# What Does a Mixed Acidic, Aromatic and Histidine-Rich Site Ask of a Binder?

## What is the chemical problem here?

The target is a DUF4262 domain-containing protein from Alphaproteobacteria. Its site combines three kinds of surface: a greasy patch with an exposed tryptophan, a cluster of histidines, and acidic residues beside a second tryptophan. A binder has to cover the greasy part while giving the acids and the exposed backbone polar partners. The binder here is a minibinder of 63 residues.

Every structure and binding effect described here is computed; none has been measured.

Target sequence: MPHQTPKSMTDELGAWNNGAGIPLETWTECEGNYRLAVGYAALLWPRFEAVGKYILVEGVSKENIEGFENQAGSTPKGVEWVLNHWHLADLHIHDDDNLSADKLLFVGNIVKEMWEAKLQTQFPDRPCTVEFYVPDDPEELWEYQVSFWQTAWDADEQE

Starting binder sequence: MIKYSYSRKTMRKDVKEAVEEYAKTGNTEKIERLKEKYKSDPIAYFEFRKLLVRYLLYFLNNQ

Structure prediction before any mutation:
Amino acid sequence: MPHQTPKSMTDELGAWNNGAGIPLETWTECEGNYRLAVGYAALLWPRFEAVGKYILVEGVSKENIEGFENQAGSTPKGVEWVLNHWHLADLHIHDDDNLSADKLLFVGNIVKEMWEAKLQTQFPDRPCTVEFYVPDDPEELWEYQVSFWQTAWDADEQE
Amino acid sequence: MIKYSYSRKTMRKDVKEAVEEYAKTGNTEKIERLKEKYKSDPIAYFEFRKLLVRYLLYFLNNQ
Repeated sequence: MPHQTPKSMTDELGAWNNGAGIPLETWTECEGNYRLAVGYAALLWPRFEAVGKYILVEGVSKENIEGFENQAGSTPKGVEWVLNHWHLADLHIHDDDNLSADKLLFVGNIVKEMWEAKLQTQFPDRPCTVEFYVPDDPEELWEYQVSFWQTAWDADEQE
Repeated sequence: MIKYSYSRKTMRKDVKEAVEEYAKTGNTEKIERLKEKYKSDPIAYFEFRKLLVRYLLYFLNNQ
């Protein structure tokens, strides 16, 4: 787990406590609220679903599964990748002023680690690969993504 | 991973603007134009629909 606070938050945290600063945990206790704590926990430790041959994020409709299955050149890896992917910048679509590369890296690396552990817990006999995509230009803030697919589908890509 | 054929930044901006206008005036014209813009790319259309729902929920519940 990365424990280093994103540098873009250093001045904000440092101004607390008459300039002595506070750790990120204390900041969360003061600035957060309990309803968001529930929401963030559900994002970090979600219930994934086995739907037919796929492992998917919760609530994917049959229409979306079939829609991507029926495209020319469709593969099971491609279906899982597209249906499971999440653009991290979309978490708070109204809060772009607080978006930054260092925050996206922090959150994305943690989501990858948490989802790896959760998938292993739920589906120990169906290994998954979790990808945190970081764009080549780190300031392409809307391109940071997390997704996953069953590792077995990598072999099918060779056909 | 596969690079999209569209600008994510542009899609977010345009969807936000279209939904904001709908929330203020009831006019769906911009939403329908964006629907037609992205309809031919299945990945873009899937993302467009997700963003559309999120902005609709945000603007209609935060008026």

## How does the starting design meet the site?

Three stretches of the binder do the work. In the N-terminal loop, Met1 packs against the target's Trp81, and Tyr4 hydrogen-bonds to the target's His85, His87 and Gln145. On helix 1, Arg8 and Arg12 form salt bridges with the target's Asp90, and Arg12 also reaches Asp96 and the backbone of Ala89 and Ile93. On helix 3, Ile43 and Phe46 cover the target's greasy patch (Phe68, Val82, Leu83), while Glu47, Arg54, Tyr55 and Tyr58 face His85, Asp90, Ile93 and His94. This design is the first parent. Each trial changes the current parent, and only a trial predicted to bind better replaces it.

## Trial 1: Met1→Leu, Arg12→Leu, Arg49→Ser

I am working through a panel of designs: does Met1→Leu with Arg12→Leu and Arg49→Ser make the binder stick better to the target?

Prediction: No, it makes binding worse. On helix 1, Arg12 gives up its salt bridges to the target's Asp90 and Asp96 and its hydrogen bonds to the backbone of Ala89 and Ile93; Leu12 keeps only Trp142. In the loop, residue 1 moves from the target's Trp81 to Tyr133. Arg49, on helix 3, had little contact to lose. A likely reason is that leucine cannot answer the acids, though the three substitutions are not separated.

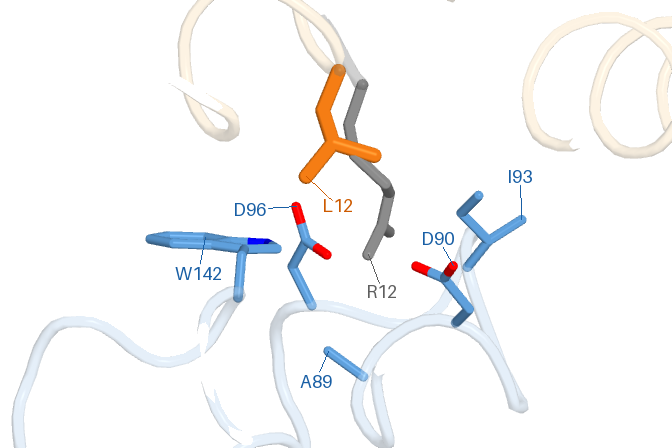
Arg12→Leu in the binder, with the target's Ala89, Asp90, Ile93, Asp96 and Trp142; the old side chain is gray, the new one orange and the target's residues blue. These views use one predicted model apiece and draw its polar contacts as dashes; a bond that most other predictions lack is treated as absent in the text.

## Trial 2: Arg12→Met, Glu47→Tyr

Would you please tell me where the Arg12→Met, Glu47→Tyr variant stands relative to the parent in binding the target?

Prediction: Behind the parent. Met12 retains contact with the target's Trp142 but loses every polar link to Asp90, Asp96 and the backbone. On helix 3, Tyr47 trades Glu47's hydrogen bond with the target's His85 for packing on His85 and His87, and it removes a negative charge near Asp90. That relief apparently does not compensate, perhaps because methionine is as uncharged as leucine.

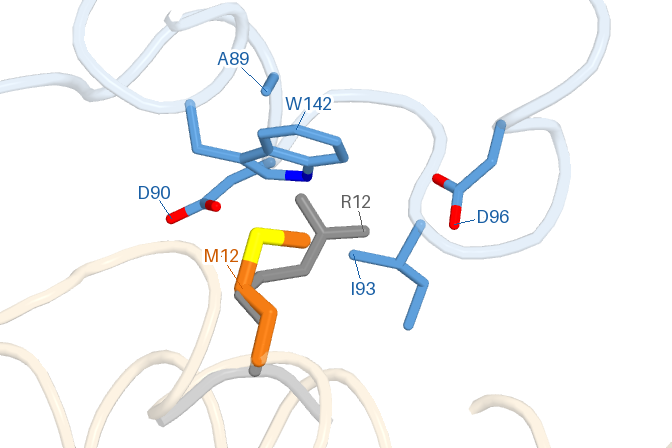
Arg12→Met in the binder, with the target's Ala89, Asp90, Ile93, Asp96 and Trp142.

## Trial 3: Arg12→Met, Ile43→Leu, Lys50→Thr

What does combining Arg12→Met with Ile43→Leu and Lys50→Thr do to the binder's affinity for the target?

Prediction: It lowers it. Met12 again keeps only the target's Trp142. On helix 3, Leu43 loosens its hold on the target's Val82, and Thr50 drops a slight contact with His85. Arg8 and Glu47 each gain a hydrogen bond to the target's His87, while Tyr4 loses its bonds to His85 and His87. The missing charge at position 12 is a plausible cause, but Leu43 may contribute.

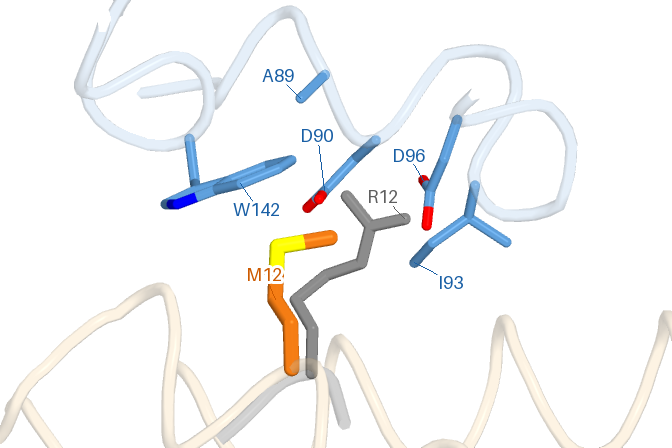
Arg12→Met in the binder, with the target's Ala89, Asp90, Ile93, Asp96 and Trp142.

## Trial 4: Phe46→Leu, Glu47→Leu, Arg54→Leu

Would a variant with Phe46→Leu, Glu47→Leu and Arg54→Leu, all on helix 3, be preferred over the parent for engaging the target?

Prediction: No; neither binds better. Leu46 covers the target's Phe68 but no longer Asn64 or Leu83. Leu47 swaps a hydrogen bond with His85 for packing on His85 and His87. Leu54 gives up the salt bridge with Asp90 yet stays on Ile93. Tyr4 also loses its contacts with the two histidines. Removing Glu47's charge from beside Asp90 may offset some of these losses; the contacts alone do not settle it.

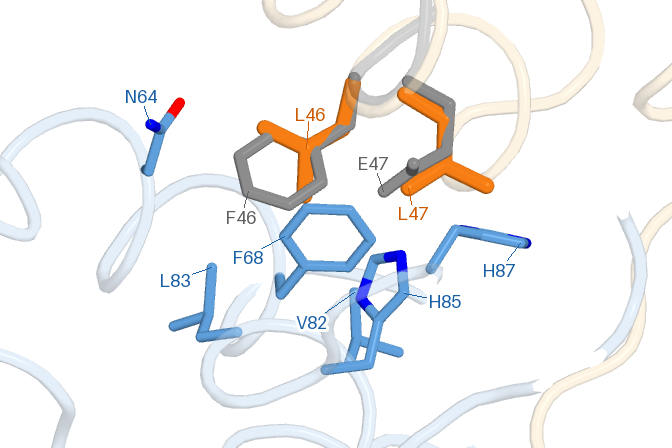
Phe46→Leu and Glu47→Leu in the binder, with the target's Asn64, Phe68, Val82, Leu83, His85 and His87.

## Trial 5: Arg8→Gly, Tyr55→Phe, Tyr58→Phe

Could you say whether Arg8→Gly, together with Tyr55→Phe and Tyr58→Phe, is a favourable change for binding the target?

Prediction: No, unfavourable. On helix 1, Arg8 packs on the target's His87 and Trp142 and pairs with Asp90; Gly8 has no side chain to do either, and only its backbone hydrogen-bonds to Glu143. On helix 3, Phe55 still packs on Ile93 but loses the hydrogen bond to that residue's backbone, while Phe58 stays on His94. Lost side-chain contact at position 8 probably matters, with Phe55 a possible partner in the decline.

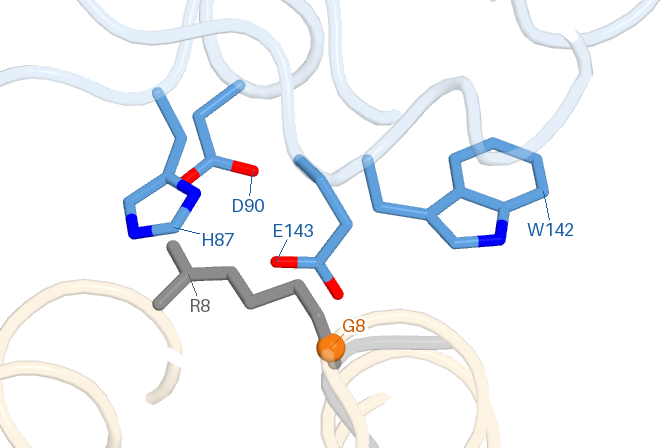
Arg8→Gly in the binder, with the target's His87, Asp90, Trp142 and Glu143.

## Trial 6: Phe46→Leu, Tyr55→Met, Tyr58→Glu

Is binding to the target preserved, improved or reduced following Phe46→Leu, Tyr55→Met and Tyr58→Glu?

Prediction: Reduced. Leu46 again covers only the target's Phe68. Met55 packs on Ile93 without the hydrogen bond to its backbone, and Glu58 hydrogen-bonds to His94 and touches Ile93. Arg54 exchanges its salt bridge with Asp90 for a bond to the backbone of Leu91. A new negative charge near an acidic stretch may hurt, but no single substitution can be blamed.

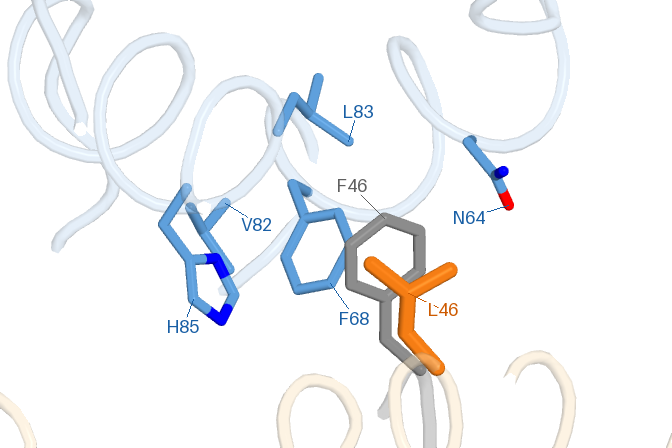
Phe46→Leu in the binder, with the target's Asn64, Phe68, Val82, Leu83 and His85.

## Trial 7: Ile43→His, Leu51→Ile

Does Ile43→His with Leu51→Ile, both on helix 3, make the binder stick better to the target?

Prediction: No, binding stays roughly where it was. His43 still packs on the target's Val82, as Ile43 did. Ile51, like Leu51, only grazes Asp90, adding a faint touch on Ile93. Arg8 gains a hydrogen bond to His87. With the main contacts kept, a flat result is unsurprising.

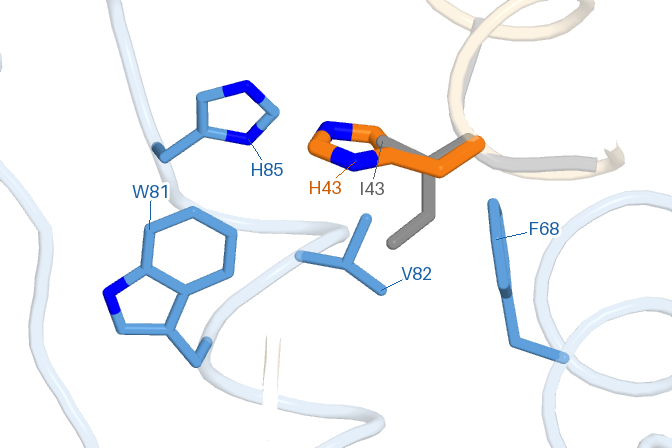
Ile43→His in the binder, with the target's Phe68, Trp81, Val82 and His85.

## Trial 8: Pro42→Ile, Lys50→Arg

Where does the Pro42→Ile, Lys50→Arg variant stand relative to the parent in binding the target?

Prediction: Level with the parent. At the start of helix 3, Pro42 rests on the target's Gln71; the larger Ile42 also reaches Gly67 and Phe68. Arg50 turns a slight contact with His85 into a hydrogen bond to its backbone. These gains bring no predicted benefit, and the contacts do not explain why.

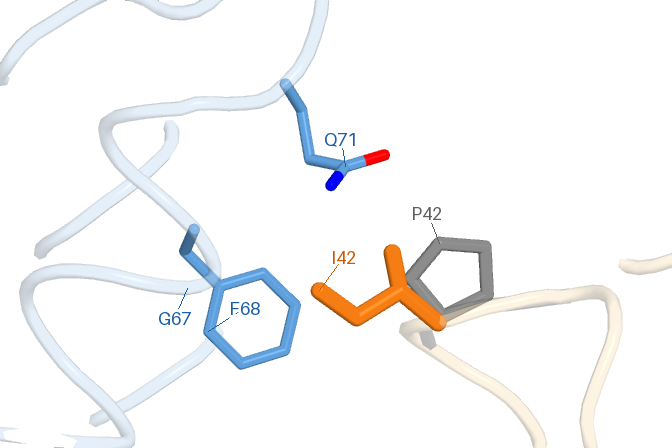
Pro42→Ile in the binder, with the target's Gly67, Phe68 and Gln71.

## Trial 9: Thr10→Glu, Ile43→Thr

What do Thr10→Glu and Ile43→Thr do to the binder's affinity for the target?

Prediction: Nothing meaningful; affinity holds steady. Position 10, on helix 1, has no steady contact with the target before or after. On helix 3, the smaller, more polar Thr43 only brushes the target's Val82 and Phe68, where Ile43 packs on Val82. The contact at position 43 seems to contribute little here.

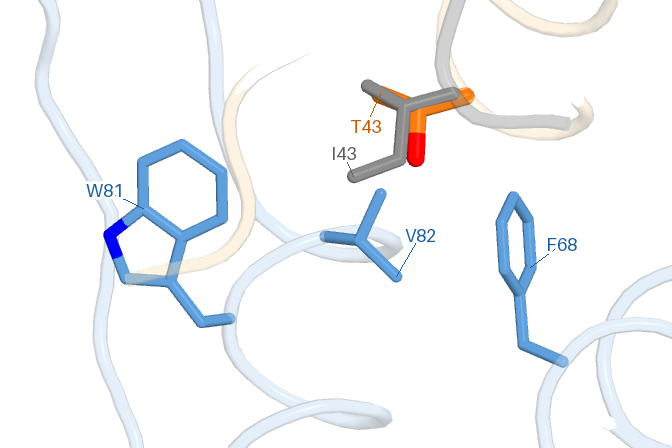
Ile43→Thr in the binder, with the target's Phe68, Trp81 and Val82.

## Trial 10: Leu51→Lys, Arg54→Met, Tyr58→His

Would a variant carrying Leu51→Lys, Arg54→Met and Tyr58→His on helix 3 be preferred over the parent for engaging the target?

Prediction: No; neither binds better. Lys51 makes a salt bridge with the target's Asp90 just as Met54 gives one up, though Met54 still packs on Asp90 and Ile93. His58 stays against His94. Arg8 switches its salt bridge from Asp90 to Glu143, and Tyr4 loses its bonds to His85 and His87. The charge gained at 51 may offset the charge lost at 54.

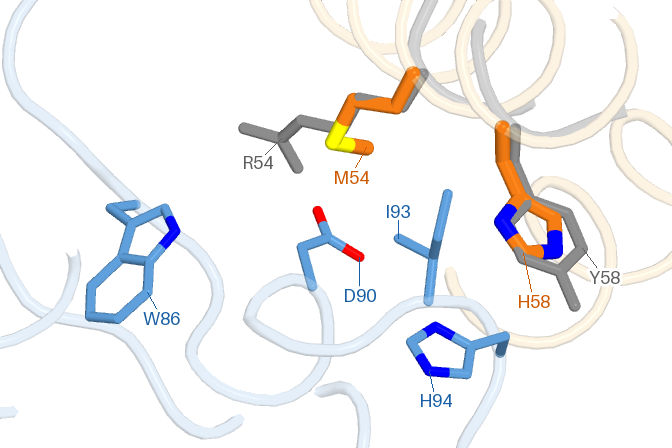
Arg54→Met and Tyr58→His in the binder, with the target's Trp86, Asp90, Ile93 and His94.

## Trial 11: Ile2→Pro, Arg8→Tyr

Is Ile2→Pro with Arg8→Tyr a favourable change for binding the target?

Prediction: Yes, favourable. In the loop, Pro2 packs on the target's Trp81, which Ile2 only grazes. On helix 1, Tyr8 keeps contact with His87 and Trp142 and replaces the salt bridge to Asp90 with packing and a hydrogen bond. Tyr4 loses its bonds to His85 and His87, while Glu47 gains one to His87. Tyrosine's mix of aromatic surface and polarity may suit this spot, but Pro2 could share the credit. Pro2 and Tyr8 carry forward into the new parent.

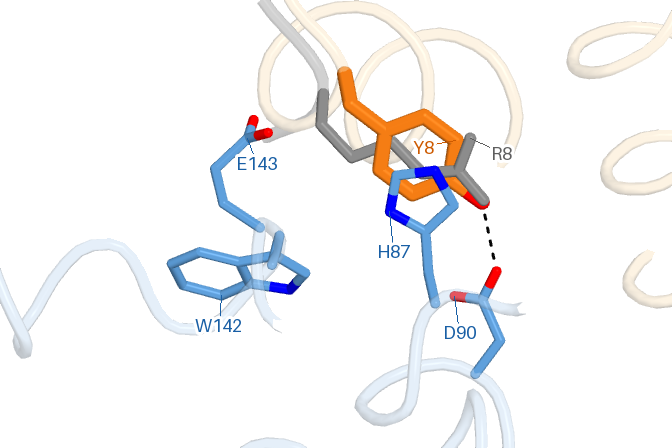
Arg8→Tyr in the binder, with the target's His87, Asp90, Trp142 and Glu143.

## Trial 12: Pro42→Leu, Arg54→Leu

Is binding to the target preserved, improved or reduced following Pro42→Leu and Arg54→Leu?

Prediction: Preserved. Leu42 adds the target's Phe68 to the existing contact with Gln71. Leu54 loses the salt bridge with Asp90 but stays on Ile93, which Tyr58 now touches too; Tyr4 leaves Trp81. Added greasy contact may balance the lost charge pair.

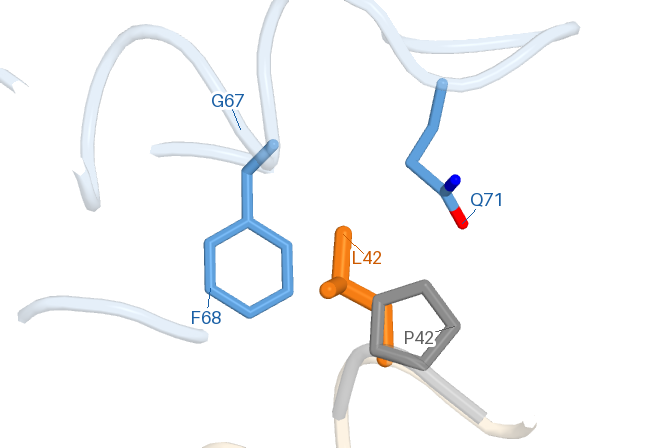
Pro42→Leu in the binder, with the target's Gly67, Phe68 and Gln71.

## Trial 13: Pro2→Met, Phe46→Lys, Leu51→Tyr

Do Pro2→Met, Phe46→Lys and Leu51→Tyr make the binder stick better to the target?

Prediction: No, they make binding much worse. In this parent, Phe46 packs on the target's Asn64, Phe68, Val82, Leu83 and His85; Lys46 keeps only Phe68. Met2 still covers Trp81 and adds Gly78, but Met1 leaves Trp81. Tyr51 packs on Asp90, while Arg54 loses its salt bridge there. Placing a charged side chain against a greasy patch is the likeliest cause, though the trial does not isolate it.

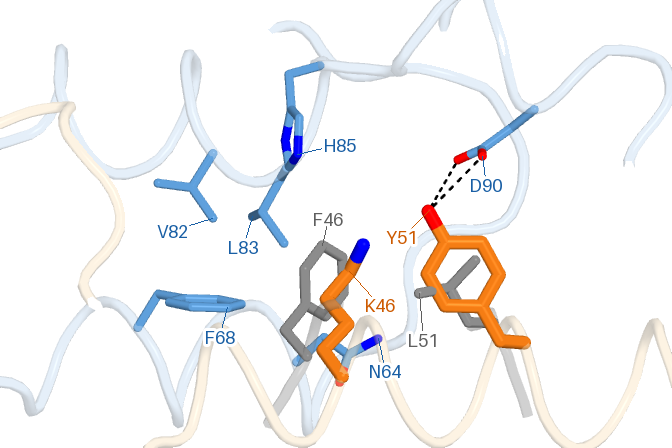
Phe46→Lys and Leu51→Tyr in the binder, with the target's Asn64, Phe68, Val82, Leu83, His85 and Asp90.

## Trial 14: Tyr4→Met, Arg12→Tyr, Arg54→Gln

Where does the Tyr4→Met, Arg12→Tyr, Arg54→Gln variant stand relative to the parent in binding the target?

Prediction: Ahead of the parent. Tyr12 gives up Arg12's salt bridges but hydrogen-bonds to the target's Asp96 and the backbone of Ile93, and packs on Ile93, Asp96 and Trp142. Met4 keeps Trp81 but loses Gln145. Gln54 bonds to the backbone of Asp90 and stays on Ile93. Tyrosine may succeed at position 12 by joining ring packing to polar contact, although the credit is shared. Met4, Tyr12 and Gln54 join Pro2 and Tyr8 in the new parent.

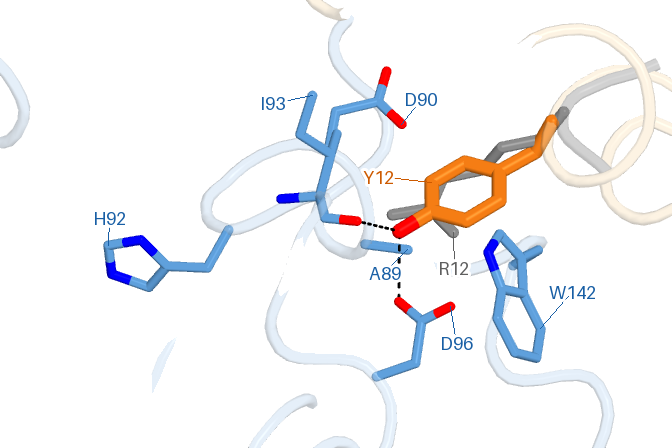
Arg12→Tyr in the binder, with the target's Ala89, Asp90, His92, Ile93, Asp96 and Trp142.

## Trial 15: Pro2→Ile, Arg49→Lys, Tyr55→Leu

What do Pro2→Ile, Arg49→Lys and Tyr55→Leu do to the binder's affinity for the target?

Prediction: They lower it. Ile2 still packs on the target's Trp81, but Met1 no longer does. Leu55 keeps Ile93 and loses the hydrogen bond to its backbone, which leucine's side chain cannot make. Lys49 drops a marginal contact with Asn64, and Lys16 gains a bond to the backbone of Ile93. The lost bond at 55 is a reasonable suspect, not a proven one.

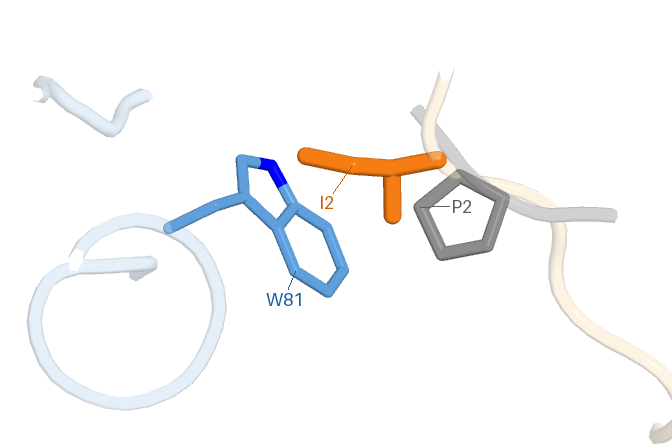
Pro2→Ile in the binder, with the target's Trp81.

## Trial 16: Lys13→Leu, Pro42→Leu, Tyr58→Asn

Would a variant with Lys13→Leu, Pro42→Leu and Tyr58→Asn be preferred over the parent for engaging the target?

Prediction: No, the parent binds far better. On helix 1, Lys13 forms a salt bridge with the target's Asp96 and packs on Trp142; Leu13 has no steady contact. Leu42 gains Gly67 and Phe68, and Asn58 hydrogen-bonds to His94. Elsewhere, Met4 leaves Trp81 and Tyr55 loses its bond to the backbone of Ile93. Loss of the positive charge facing Asp96 probably contributes, but the damage is spread widely.

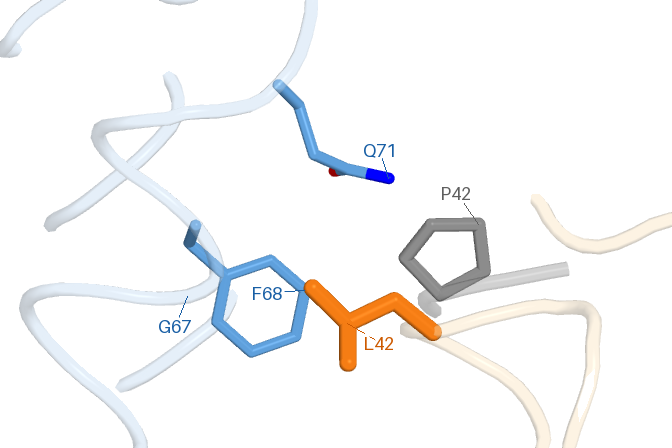
Pro42→Leu in the binder, with the target's Gly67, Phe68 and Gln71.

## Trial 17: Tyr12→Gln, Arg49→Gln

Is Tyr12→Gln with Arg49→Gln a favourable change for binding the target?

Prediction: No, unfavourable. Gln12 holds on to the target's Trp142 but loses the packing and hydrogen bonds at Ile93 and Asp96, and Lys13 leaves Trp142 as well. Gln49 loses only a marginal contact with Asn64. Glutamine is polar but lacks an aromatic ring, which may be why it cannot stand in for tyrosine here.

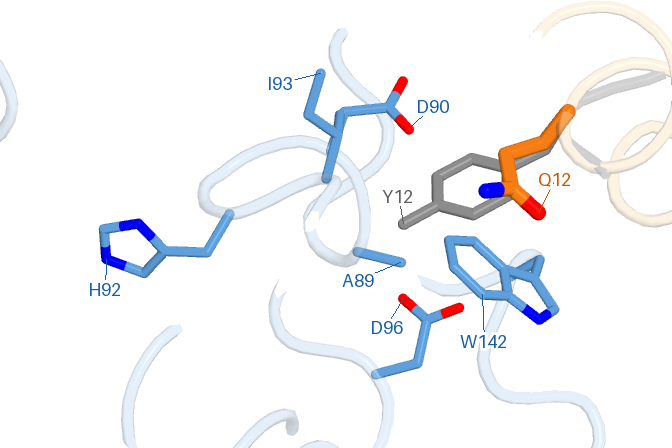
Tyr12→Gln in the binder, with the target's Ala89, Asp90, His92, Ile93, Asp96 and Trp142.

## Trial 18: Tyr8→Trp, Tyr12→Phe

Is binding to the target preserved, improved or reduced following Tyr8→Trp and Tyr12→Phe, both on helix 1?

Prediction: Greatly reduced. Trp8 packs on the target's His87, Trp142 and Glu143 but loses Asp90, including the hydrogen bond. Phe12 packs on Ala89, Asp90 and Trp142 and loses both Ile93 and Asp96. Glu47 also drops its bond to His87. Both new side chains are aromatic, so the missing hydroxyl groups are the likely problem; which position matters more is unresolved.

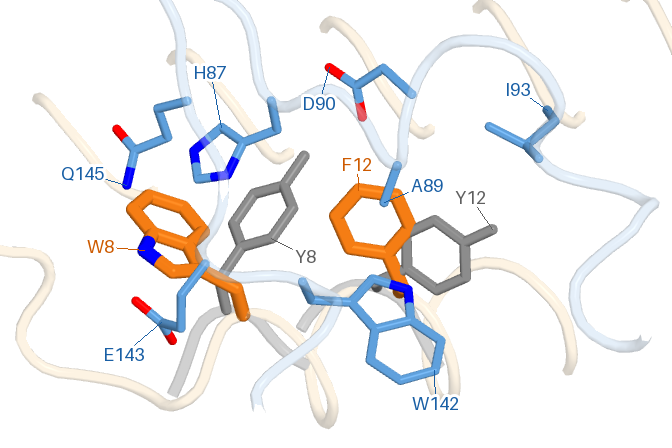
Tyr8→Trp and Tyr12→Phe in the binder, with the target's His87, Ala89, Asp90, Ile93, Trp142, Glu143 and Gln145.

## Which design stands at the end?

The parent from trial 14 remains the overall best, and it is predicted to bind far better than the starting design. It differs from the start by Ile2→Pro, Tyr4→Met, Arg8→Tyr, Arg12→Tyr and Arg54→Gln.

Final binder sequence: MPKMSYSYKTMYKDVKEAVEEYAKTGNTEKIERLKEKYKSDPIAYFEFRKLLVQYLLYFLNNQ

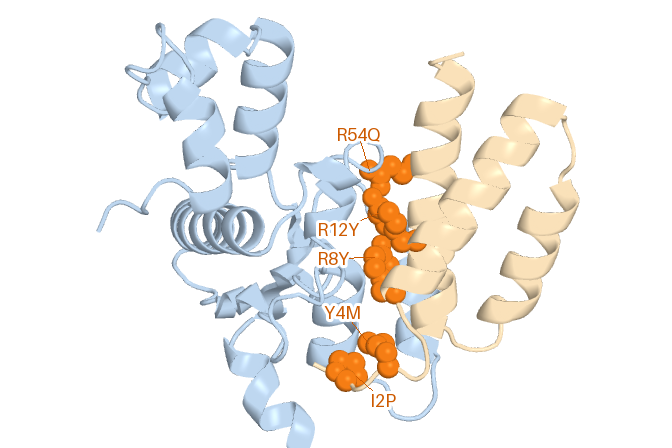
The whole final complex, with the target pale blue, the binder pale orange and the side chains that differ from the start as orange spheres.

## What does this target want from a binder?

The predictions favor tyrosine at positions 8 and 12, where an aromatic ring and a hydroxyl group together serve the target's Trp142, Asp90, Asp96 and Ile93. At 12, arginine is workable, while leucine, methionine, glutamine and phenylalanine all appear in weaker variants. At 8, glycine and tryptophan do too. Lysine at 13 looks worth keeping opposite Asp96, though its one replacement came with other changes.

On helix 3, the predictions favor tyrosine at 55: phenylalanine, methionine and leucine each lose the bond to the backbone of Ile93, always in weaker variants with other changes. Position 46 wants a greasy side chain; leucine is tolerated in one combination but not another, and lysine is best avoided. Position 54 is forgiving, since leucine and methionine hold level in their combinations and glutamine belongs to the best design. Positions 42 and 43 also accept several side chains.

In the loop, proline at 2 and methionine at 4 cover Trp81 in the best design, though neither has been tested alone. Above all, the predictions advise against giving up polar contact with the acids for grease alone, or putting charge against the greasy patch.